# Side-chain substitutions in a minibinder against a DUF1569 protein

The target is a DUF1569 domain-containing protein from Flavobacteriales.

Target sequence: MSKFSLLSIEELIEKLNFINNDSVPKWGVMNPSQMLRHCSKFIDLYLGKITVPFWYKYFGVTIGKLFLRYISKTNPLNTPKNIRTEKSIKISDTSLNFEYEKDVLIQKLRKLNTLKGPIHHPIYGKMKSEQVIFLIIHHTTHHCNQFGLI

Starting binder sequence: SDELKDELIYLLHQAFHRFMMFYDDVKDNGDGDDDDDGKKVKKLMKEFPKLVRKAVSALKNDDDDDDGDDVVKKLIKKVKKFIKKLQ

Co-folded model of the target and the binder:
Amino acid sequence: MSKFSLLSIEELIEKLNFINNDSVPKWGVMNPSQMLRHCSKFIDLYLGKITVPFWYKYFGVTIGKLFLRYISKTNPLNTPKNIRTEKSIKISDTSLNFEYEKDVLIQKLRKLNTLKGPIHHPIYGKMKSEQVIFLIIHHTTHHCNQFGLI
Amino acid sequence: SDELKDELIYLLHQAFHRFMMFYDDVKDNGDGDDDDDGKKVKKLMKEFPKLVRKAVSALKNDDDDDDGDDVVKKLIKKVKKFIKKLQ
């Protein structure tokens, strides 16, 4: 039941290439361009490129360790649809350029092939690069499912 | 049970992220700590550490019998109640 393996980075990119600007999500309110930018900003957050209030890490190290245990057992196709997101990666802009956002996300995903650790997550603290890559692929797969790509 | 502990972990994570989001919304939209939302943030900042400590304690307990499950179930209810305060 809980056993699964994630797509490779290239397999995930292959799935993303089928997204259309006209696609409607199975759940939630994001349009395709908003989903693409959301996933790009998730990568930025997880690579430590986004600054957050300092008290987040006070709780985040502990809660992040617990959550890693949970998420590592959870198939991204079965994750709860209403997982709340960090505000810095919530997207409300309605005028995004679809092709630009798609290209940016694909470029960021490809760069993960060369990611080396350790990574300093602004909320969860120090992580191995393998853990960060796993979470990024897990999250992006969840949103691909949201748009019927997986 | 492992299913109950996983639910507690999921809900605690959700509570944390919703609290971070509520905090950011109050700071972006408020003019300081004096409005009702700012006072609510201060109250919840006192409550949340207590929830985290209790949850961590319950998750470290290897007691998988009915007493252990009852503790986890009660914490799940408390975390759900905390989440509702953020809506």
């Amino acid at each position: 039941m809980s056993k699964f393996s994630l797509l490779s980075i290239e397999e995930l990119i292959e799935k993303l290439n089928f997204i259309n600007n006209d696609s409607v999500p199975k759940w939630g309110v994001m349009n395709p361009s908003q989903m693409l930018r959301h996933c790009s900003k998730f990568i930025d957050l997880y690579l430590g490129k986004i600054t957050v209030p300092f008290w987040y890490k006070y709780f985040g190290v502990t809660i992040g360790k617990l959550f890693l245990r949970y998420i590592s057992k959870t198939n991204p196709l079965n994750t709860p649809k209403n997982i709340r997101t960090e505000k810095s990666i919530k997207i409300s802009d309605t005028s995004l350029n679809f092709e630009y956002e798609k290209d940016v996300l694909i470029q960021k995903l490809r760069k993960l092939n060369t990611l080396k650790g350790p990574i300093h997550h602004p909320i969860y603290g120090k992580m191995k690069s393998e853990q960060v890559i796993f979470l990024i692929i897990h999250h992006t797969t969840h949103h691909c499912n949201q748009f019927g790509l997986i | 049970s492992d299913e109950l502990k996983d639910e507690l972990i999921y809900l605690l994570h959700q509570a944390f992220h919703r609290f971070m989001m509520f905090y950011d919304d109050v700071k972006d939209n408020g003019d300081g700590d004096d409005d009702d939302d700012g006072k609510k943030v201060k109250k919840l900042m006192k409550e949340f550490p207590k929830l985290v400590r209790k949850a961590v304690s319950a998750l470290k307990n290897d007691d998988d019998d009915d007493d252990g499950d009852d503790v986890v179930k009660k914490l799940i209810k408390k975390v759900k109640k905390f989440i509702k305060k953020l809506q």

All structures and binding effects described here were predicted by computation, and none was measured in a laboratory.

## Contacts with the target's nonpolar side chains

The first variant combined Y10F and L12A in the binder's first helix. Y10 had rested against target Y70, P80 and I83, and L12 against target I63. Predicted affinity fell sharply relative to the starting design, which remained the parent sequence, the best design so far and the basis for the next variant. F10 retained only P80, and although A12 still reached I63, binder H13 no longer did. Thinner nonpolar packing may explain the loss, but the two substitutions could not be separated.

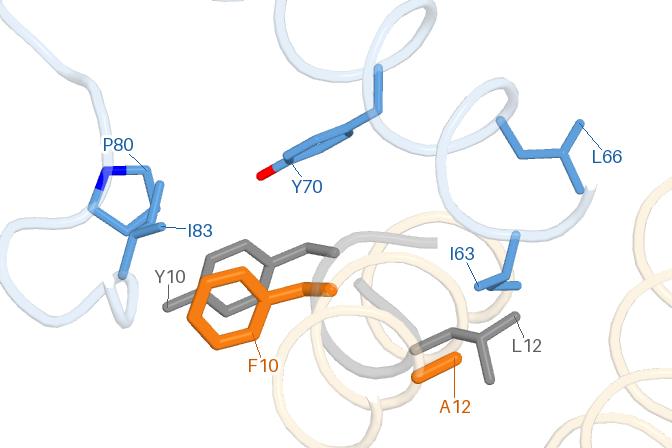
Y10F and L12A near target I63, L66, Y70, P80 and I83, with old side chains in gray, new ones in orange and target residues in blue. Here and below, any dashes link polar atoms that lie close in one sampled model; a bond that most other predictions lack is treated as absent in the text.

Next, F16Y was paired with L59G. Binder F16 had nestled among target Y56, F59, G60, I63 and I123, while L59, in the second helix, lay against target L66. The pair was expected to hurt badly, and no reliable bound structure emerged. Tyrosine may have pushed a hydroxyl into a nonpolar pocket, while glycine removes a side chain and tends to destabilize helices.

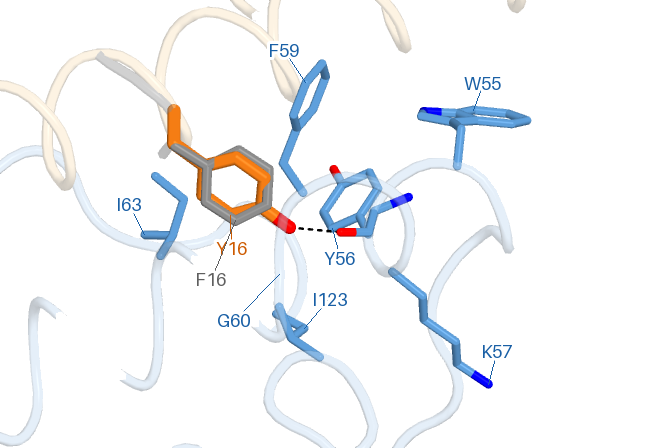
F16Y among target W55, Y56, K57, F59, G60, I63 and I123.

P49A and L59I both altered the second helix, where P49 touched target F59 and L59 touched target L66. Predicted affinity rose, and this variant became the parent sequence. Both new residues kept those partners, and binder M45 gained contact with target F59, although binder M20 lost its contacts with target W55 and the Y56 backbone, and binder D25 its salt bridge to target K87. Alanine suits a helix better than proline, a plausible benefit, though isoleucine may also have contributed.

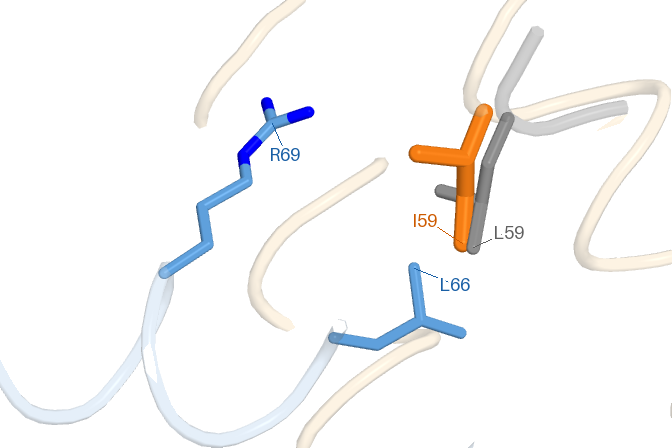
L59I beside target L66 and R69.

F16Q and I59M replaced the ring in the pocket around target F59 and I63 and the branched side chain on target L66. This variant was predicted to bind far more weakly. Q16 reached only I63, and M59 merely grazed target L66 and R69. A polar amide is probably a poor replacement for a buried aromatic ring, but both sites lost packing.

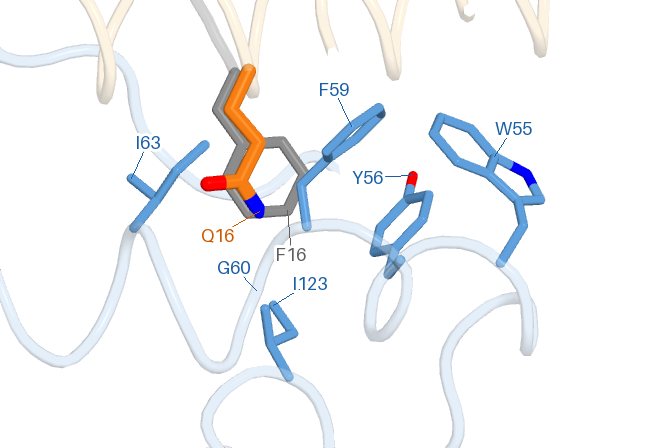
F16Q with target W55, Y56, F59, G60, I63 and I123.

## Around the target loop bearing R84

R18D reversed the charge of a binder residue that had lain against target R84, positive beside positive. Predicted affinity increased, and the substitution was carried into the parent sequence. D18 formed a salt bridge with R84, and binder Y10 gained a hydrogen bond to target N82. Binder M20 also traded target I123 for W55. Turning repulsion into attraction was the likeliest source of the gain.

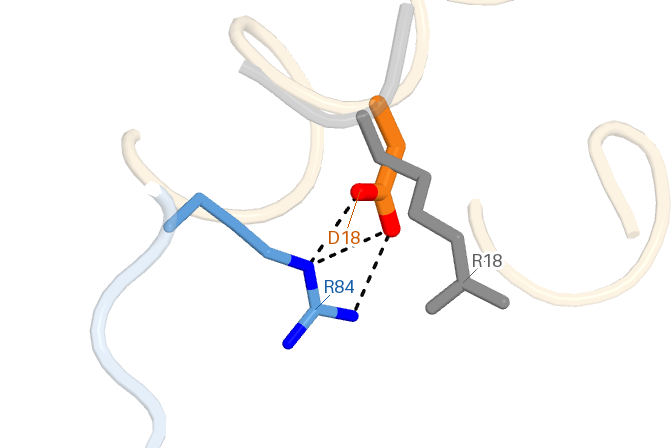
R18D next to target R84.

M21N placed a small amide where binder M21 had only brushed target K90. Predicted affinity was essentially unchanged, so the parent sequence was kept. N21 lay loosely near target K87 and K90, while binder D2 and I9 picked up contacts with target R69. Position 21 was probably too peripheral for this exchange to matter.

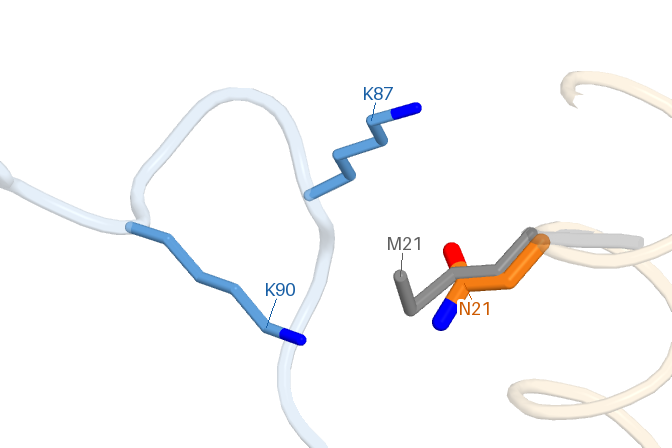
M21N near target K87 and K90.

Q14L and V52Q made a polar binder site nonpolar and a nonpolar one polar. Q14 had packed against target R84 and hydrogen-bonded to the backbone of N82 and R84, while V52 lightly touched target F59, T62 and I63. The variant came out far behind in the prediction. L14, whose side chain cannot form hydrogen bonds, made no stable target contact. Q52 pressed against F59 and I63, where its amide may have been poorly accommodated. Either change could have been costly.

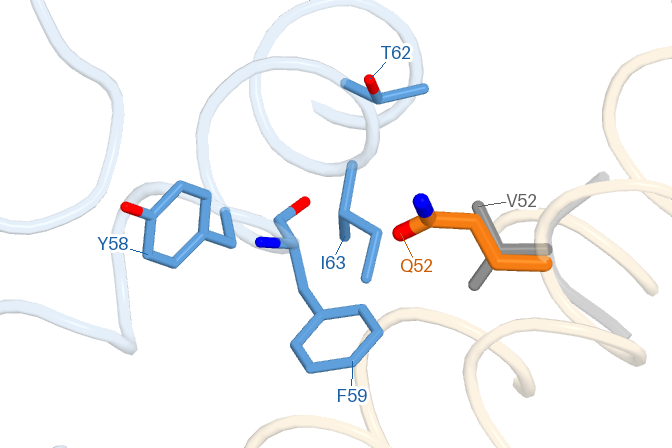
V52Q facing target Y58, F59, T62 and I63.

Q87N shortened the binder's last residue, which had made only glancing contact with target R84. Predicted affinity decreased. N87 touched R84 just as lightly, but the hydrogen bonds from binder Y10 and Q14 to the target loop disappeared. Their loss may account for the result, though the contacts did not show how the substitution caused it.

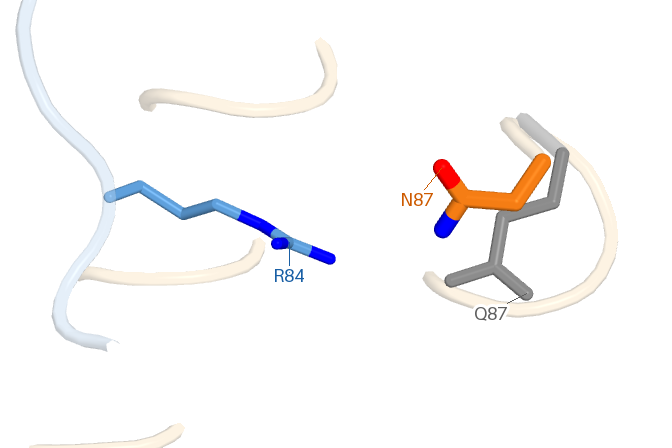
Q87N near target R84.

## Target helical residues from F59 to Y70

F16I changed only the binder ring enclosed by target Y56, F59, G60, I63 and I123. Predicted affinity fell steeply. I16 kept just F59 and I63, and the binder shifted on the target, losing the salt bridge from its D6 to target K73 and the packing of its I9 on target Y70. Nonpolar character alone was apparently insufficient, suggesting that the pocket needs the size and flat shape of phenylalanine.

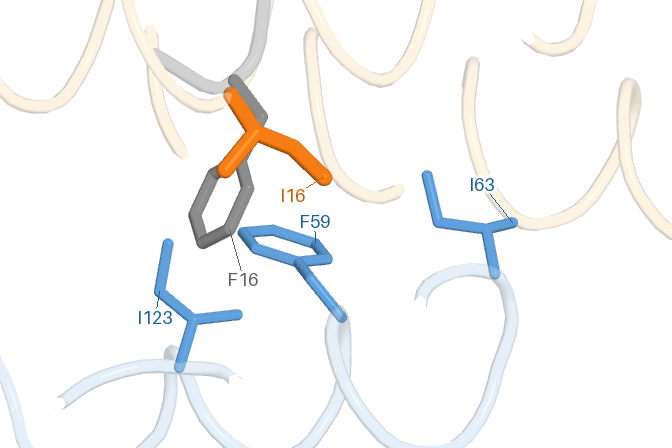
F16I with target F59, I63 and I123, the parent binder overlaid on the variant's pose.

I9M came with Q87E. Binder I9 had sat against target L66 and Y70, and Q87 at the fringe of target R84. The variant was predicted to bind much more weakly, and its position on the target was uncertain. Flexible methionine may have fitted less well than isoleucine, but an effect of the added terminal charge could not be excluded.

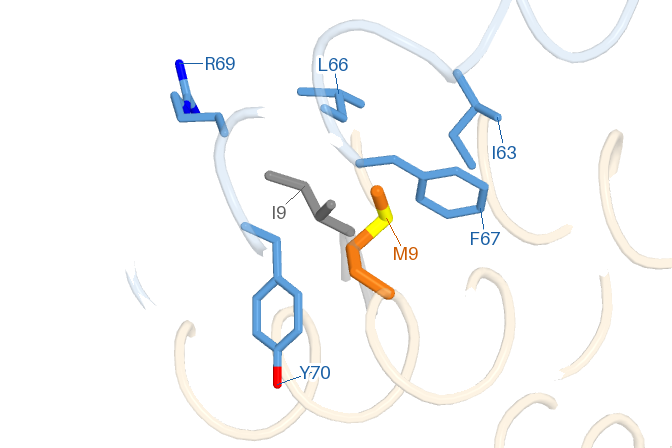
I9M among target I63, L66, F67, R69 and Y70.

K5R and I9L were both conservative substitutions. Binder K5 had skimmed target R69, and I9 again had target L66 and Y70 as partners. Together they were expected to hurt severely, with no dependable model of the complex. Both variants that replaced I9 fared poorly, hinting that its branching close to the backbone mattered, although each carried a second substitution.

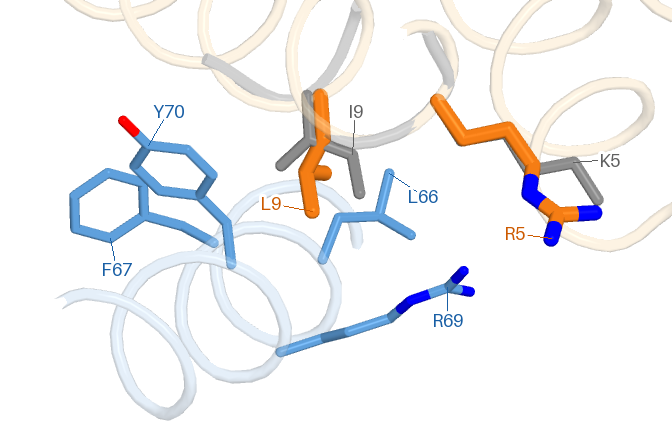
K5R and I9L near target L66, F67, R69 and Y70, with the variant overlaid on the parent's pose.

## Polar contacts at target N82 and R84

Y10F was tried again, now with D18N. Binder Y10 had touched target Y70 and P80 and hydrogen-bonded to N82, while D18 held the salt bridge to target R84. Predicted affinity fell. F10 kept its packing and added target I83 but lost the hydrogen bond, and N18 offered R84 a neutral hydrogen bond in place of a charge pair. Weaker polar attraction at either site may have been responsible.

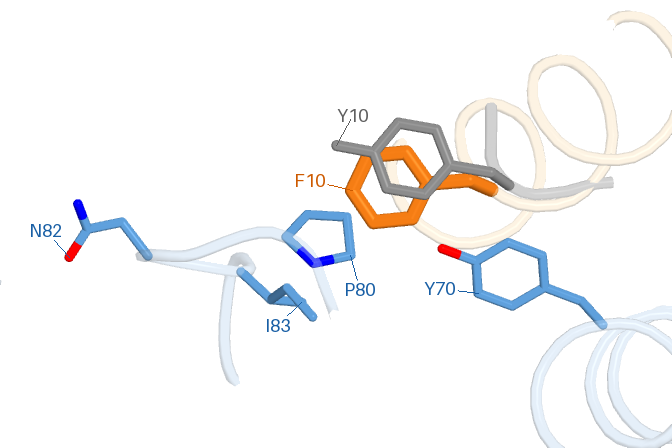
Y10F beside target Y70, P80, N82 and I83.

Q14R put a long, positive side chain where binder Q14 had bonded to the backbone of target N82 and R84. The variant came out behind in the prediction. R14 hardly touched R84, the backbone bonds were gone, and binder Y10 lost its bond to N82. As with leucine, glutamine's contacts were not replaced, and arginine probably added repulsion from R84.

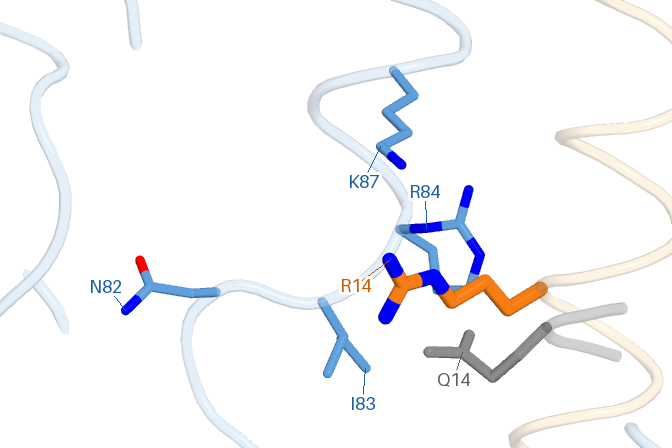
Q14R with target N82, I83, R84 and K87.

## Along the target surface from W55 to K73

A49G removed the binder methyl group that lay against target F59. Predicted affinity decreased substantially. G49 scarcely reached F59, and the distant hydrogen bonds of binder Y10 and Q14 were lost too. Glycine probably both weakened packing and loosened the helix, consistent with alanine being a better helix former than either glycine or proline.

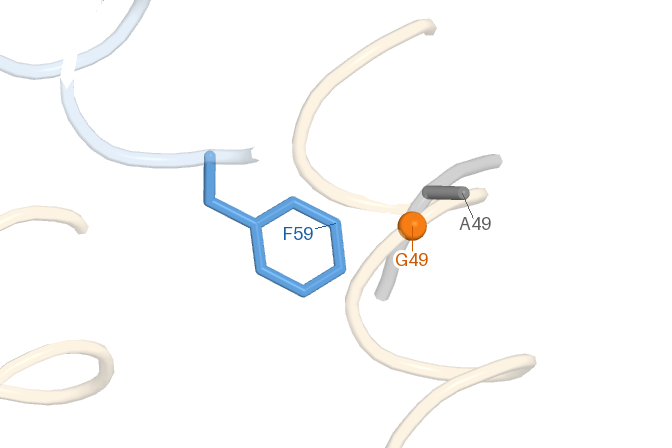
A49G opposite target F59.

L12F enlarged a binder residue that had been in light contact with target I63 and L66. It was expected to hurt greatly, and the complex could not be modelled with confidence. The ring may have crowded the interface or the binder's own core, so sparse target contact need not mean spare room.

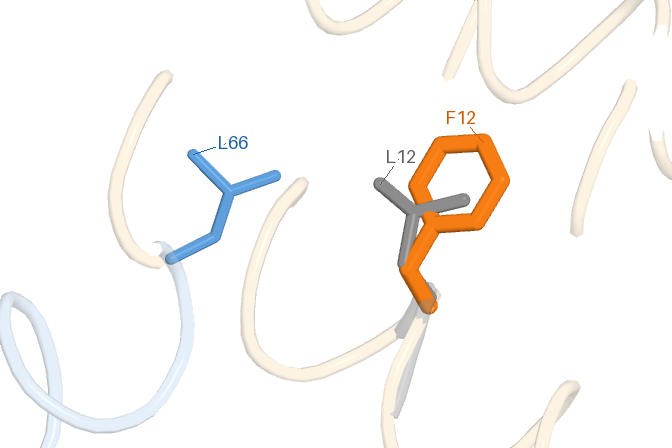
L12F near target L66, with the variant overlaid on the parent's pose.

D6S was combined with Q87L. Binder D6 had packed against target Y70 and formed a salt bridge with K73, whereas Q87 only grazed target R84. Predicted affinity fell a long way, and no trustworthy binding position was found. Serine cannot supply the charge that paired with K73, a plausible cost, but the terminal leucine may have shared responsibility.

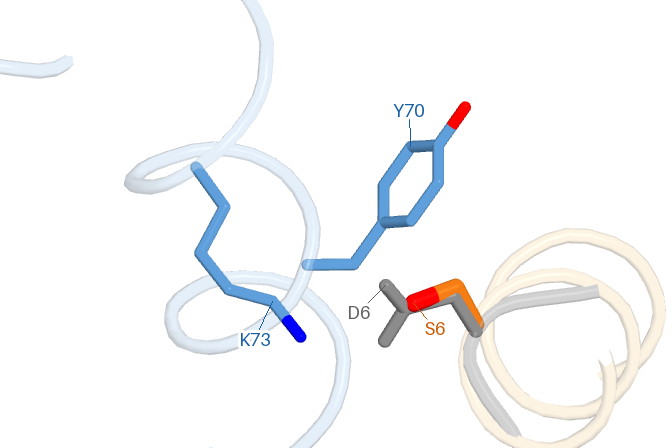
D6S beside target Y70 and K73, with the variant overlaid on the parent's pose.

## Target R84 and the flanking aromatic residues

D18N returned alongside Y23R. Binder D18 had been paired with target R84, and Y23 had lain against target W55. This variant was predicted to bind far more weakly. Both new residues still touched their partners, but the salt bridge vanished, as did the hydrogen bonds of binder Y10 and Q14. Both variants containing D18N lost predicted affinity, supporting a need for negative charge there, and arginine may also have matched W55 less well than an aromatic ring.

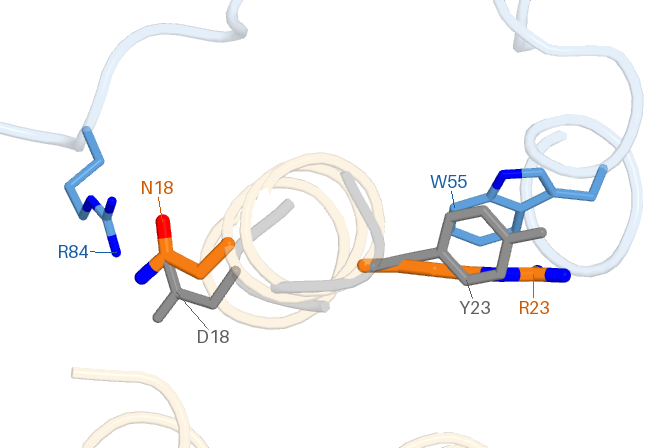
D18N and Y23R with target R84 and W55.

Y10L and H17Y changed the first helix at two sites. Binder Y10 had contacted target Y70, P80 and N82, and H17 had rested on target R84 and E86. Predicted affinity rose, and both substitutions were kept. L10 touched only Y70, and binder Q14 lost its backbone hydrogen bonds, but Y17 spanned target R84, T85, E86 and I123 and hydrogen-bonded to Y124. Its longer reach probably outweighed those losses, although neither substitution was tested alone. The hydrogen bonds to target N82 were evidently dispensable in this setting.

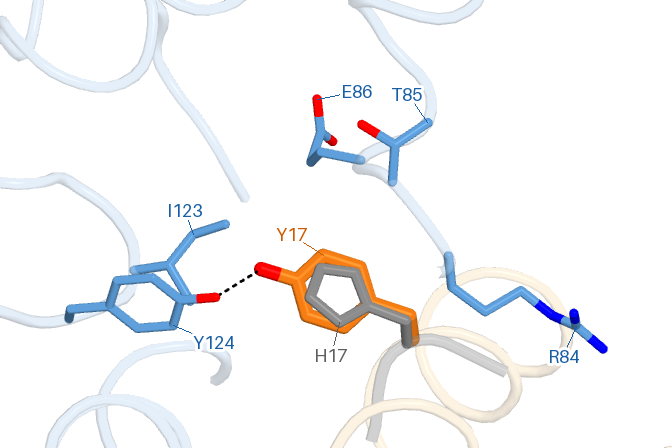
H17Y among target R84, T85, E86, I123 and Y124.

## The interface as a whole

That last variant was the best overall. It carried Y10L, H17Y, R18D, P49A and L59I, had a confidently modelled interface, and was predicted to bind far more tightly than the starting design.

Final binder sequence: SDELKDELILLLHQAFYDFMMFYDDVKDNGDGDDDDDGKKVKKLMKEFAKLVRKAVSAIKNDDDDDDGDDVVKKLIKKVKKFIKKLQ

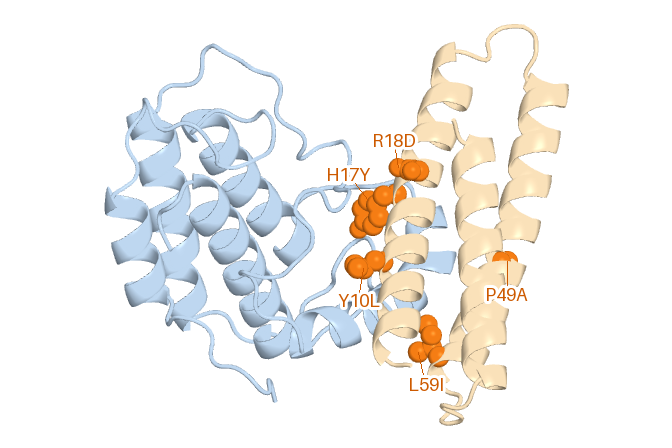
The whole final complex, with the target in pale blue, the binder in pale orange and side chains that differ from the start as orange spheres.

The predictions favor a closely fitted nonpolar center, with binder F16 in the pocket formed by target Y56, F59, G60, I63 and I123. Around it, they favor binder A49 against target F59, I9 and I59 against target L66, Y23 against target W55, and leucine at position 12. At the edges, they favor acidic side chains at binder positions 6 and 18, facing target K73 and R84, glutamine at 14, and Y17 reaching target Y124 in combination with L10. Position 21 tolerated a polar replacement.

The clearest things to avoid, according to the predictions, are loss of the ring at binder position 16, glycine at 49, extra bulk at 12, and positive charge at 14 or 18 beside target R84. Even the lightly engaged binder Q87 appears best left alone.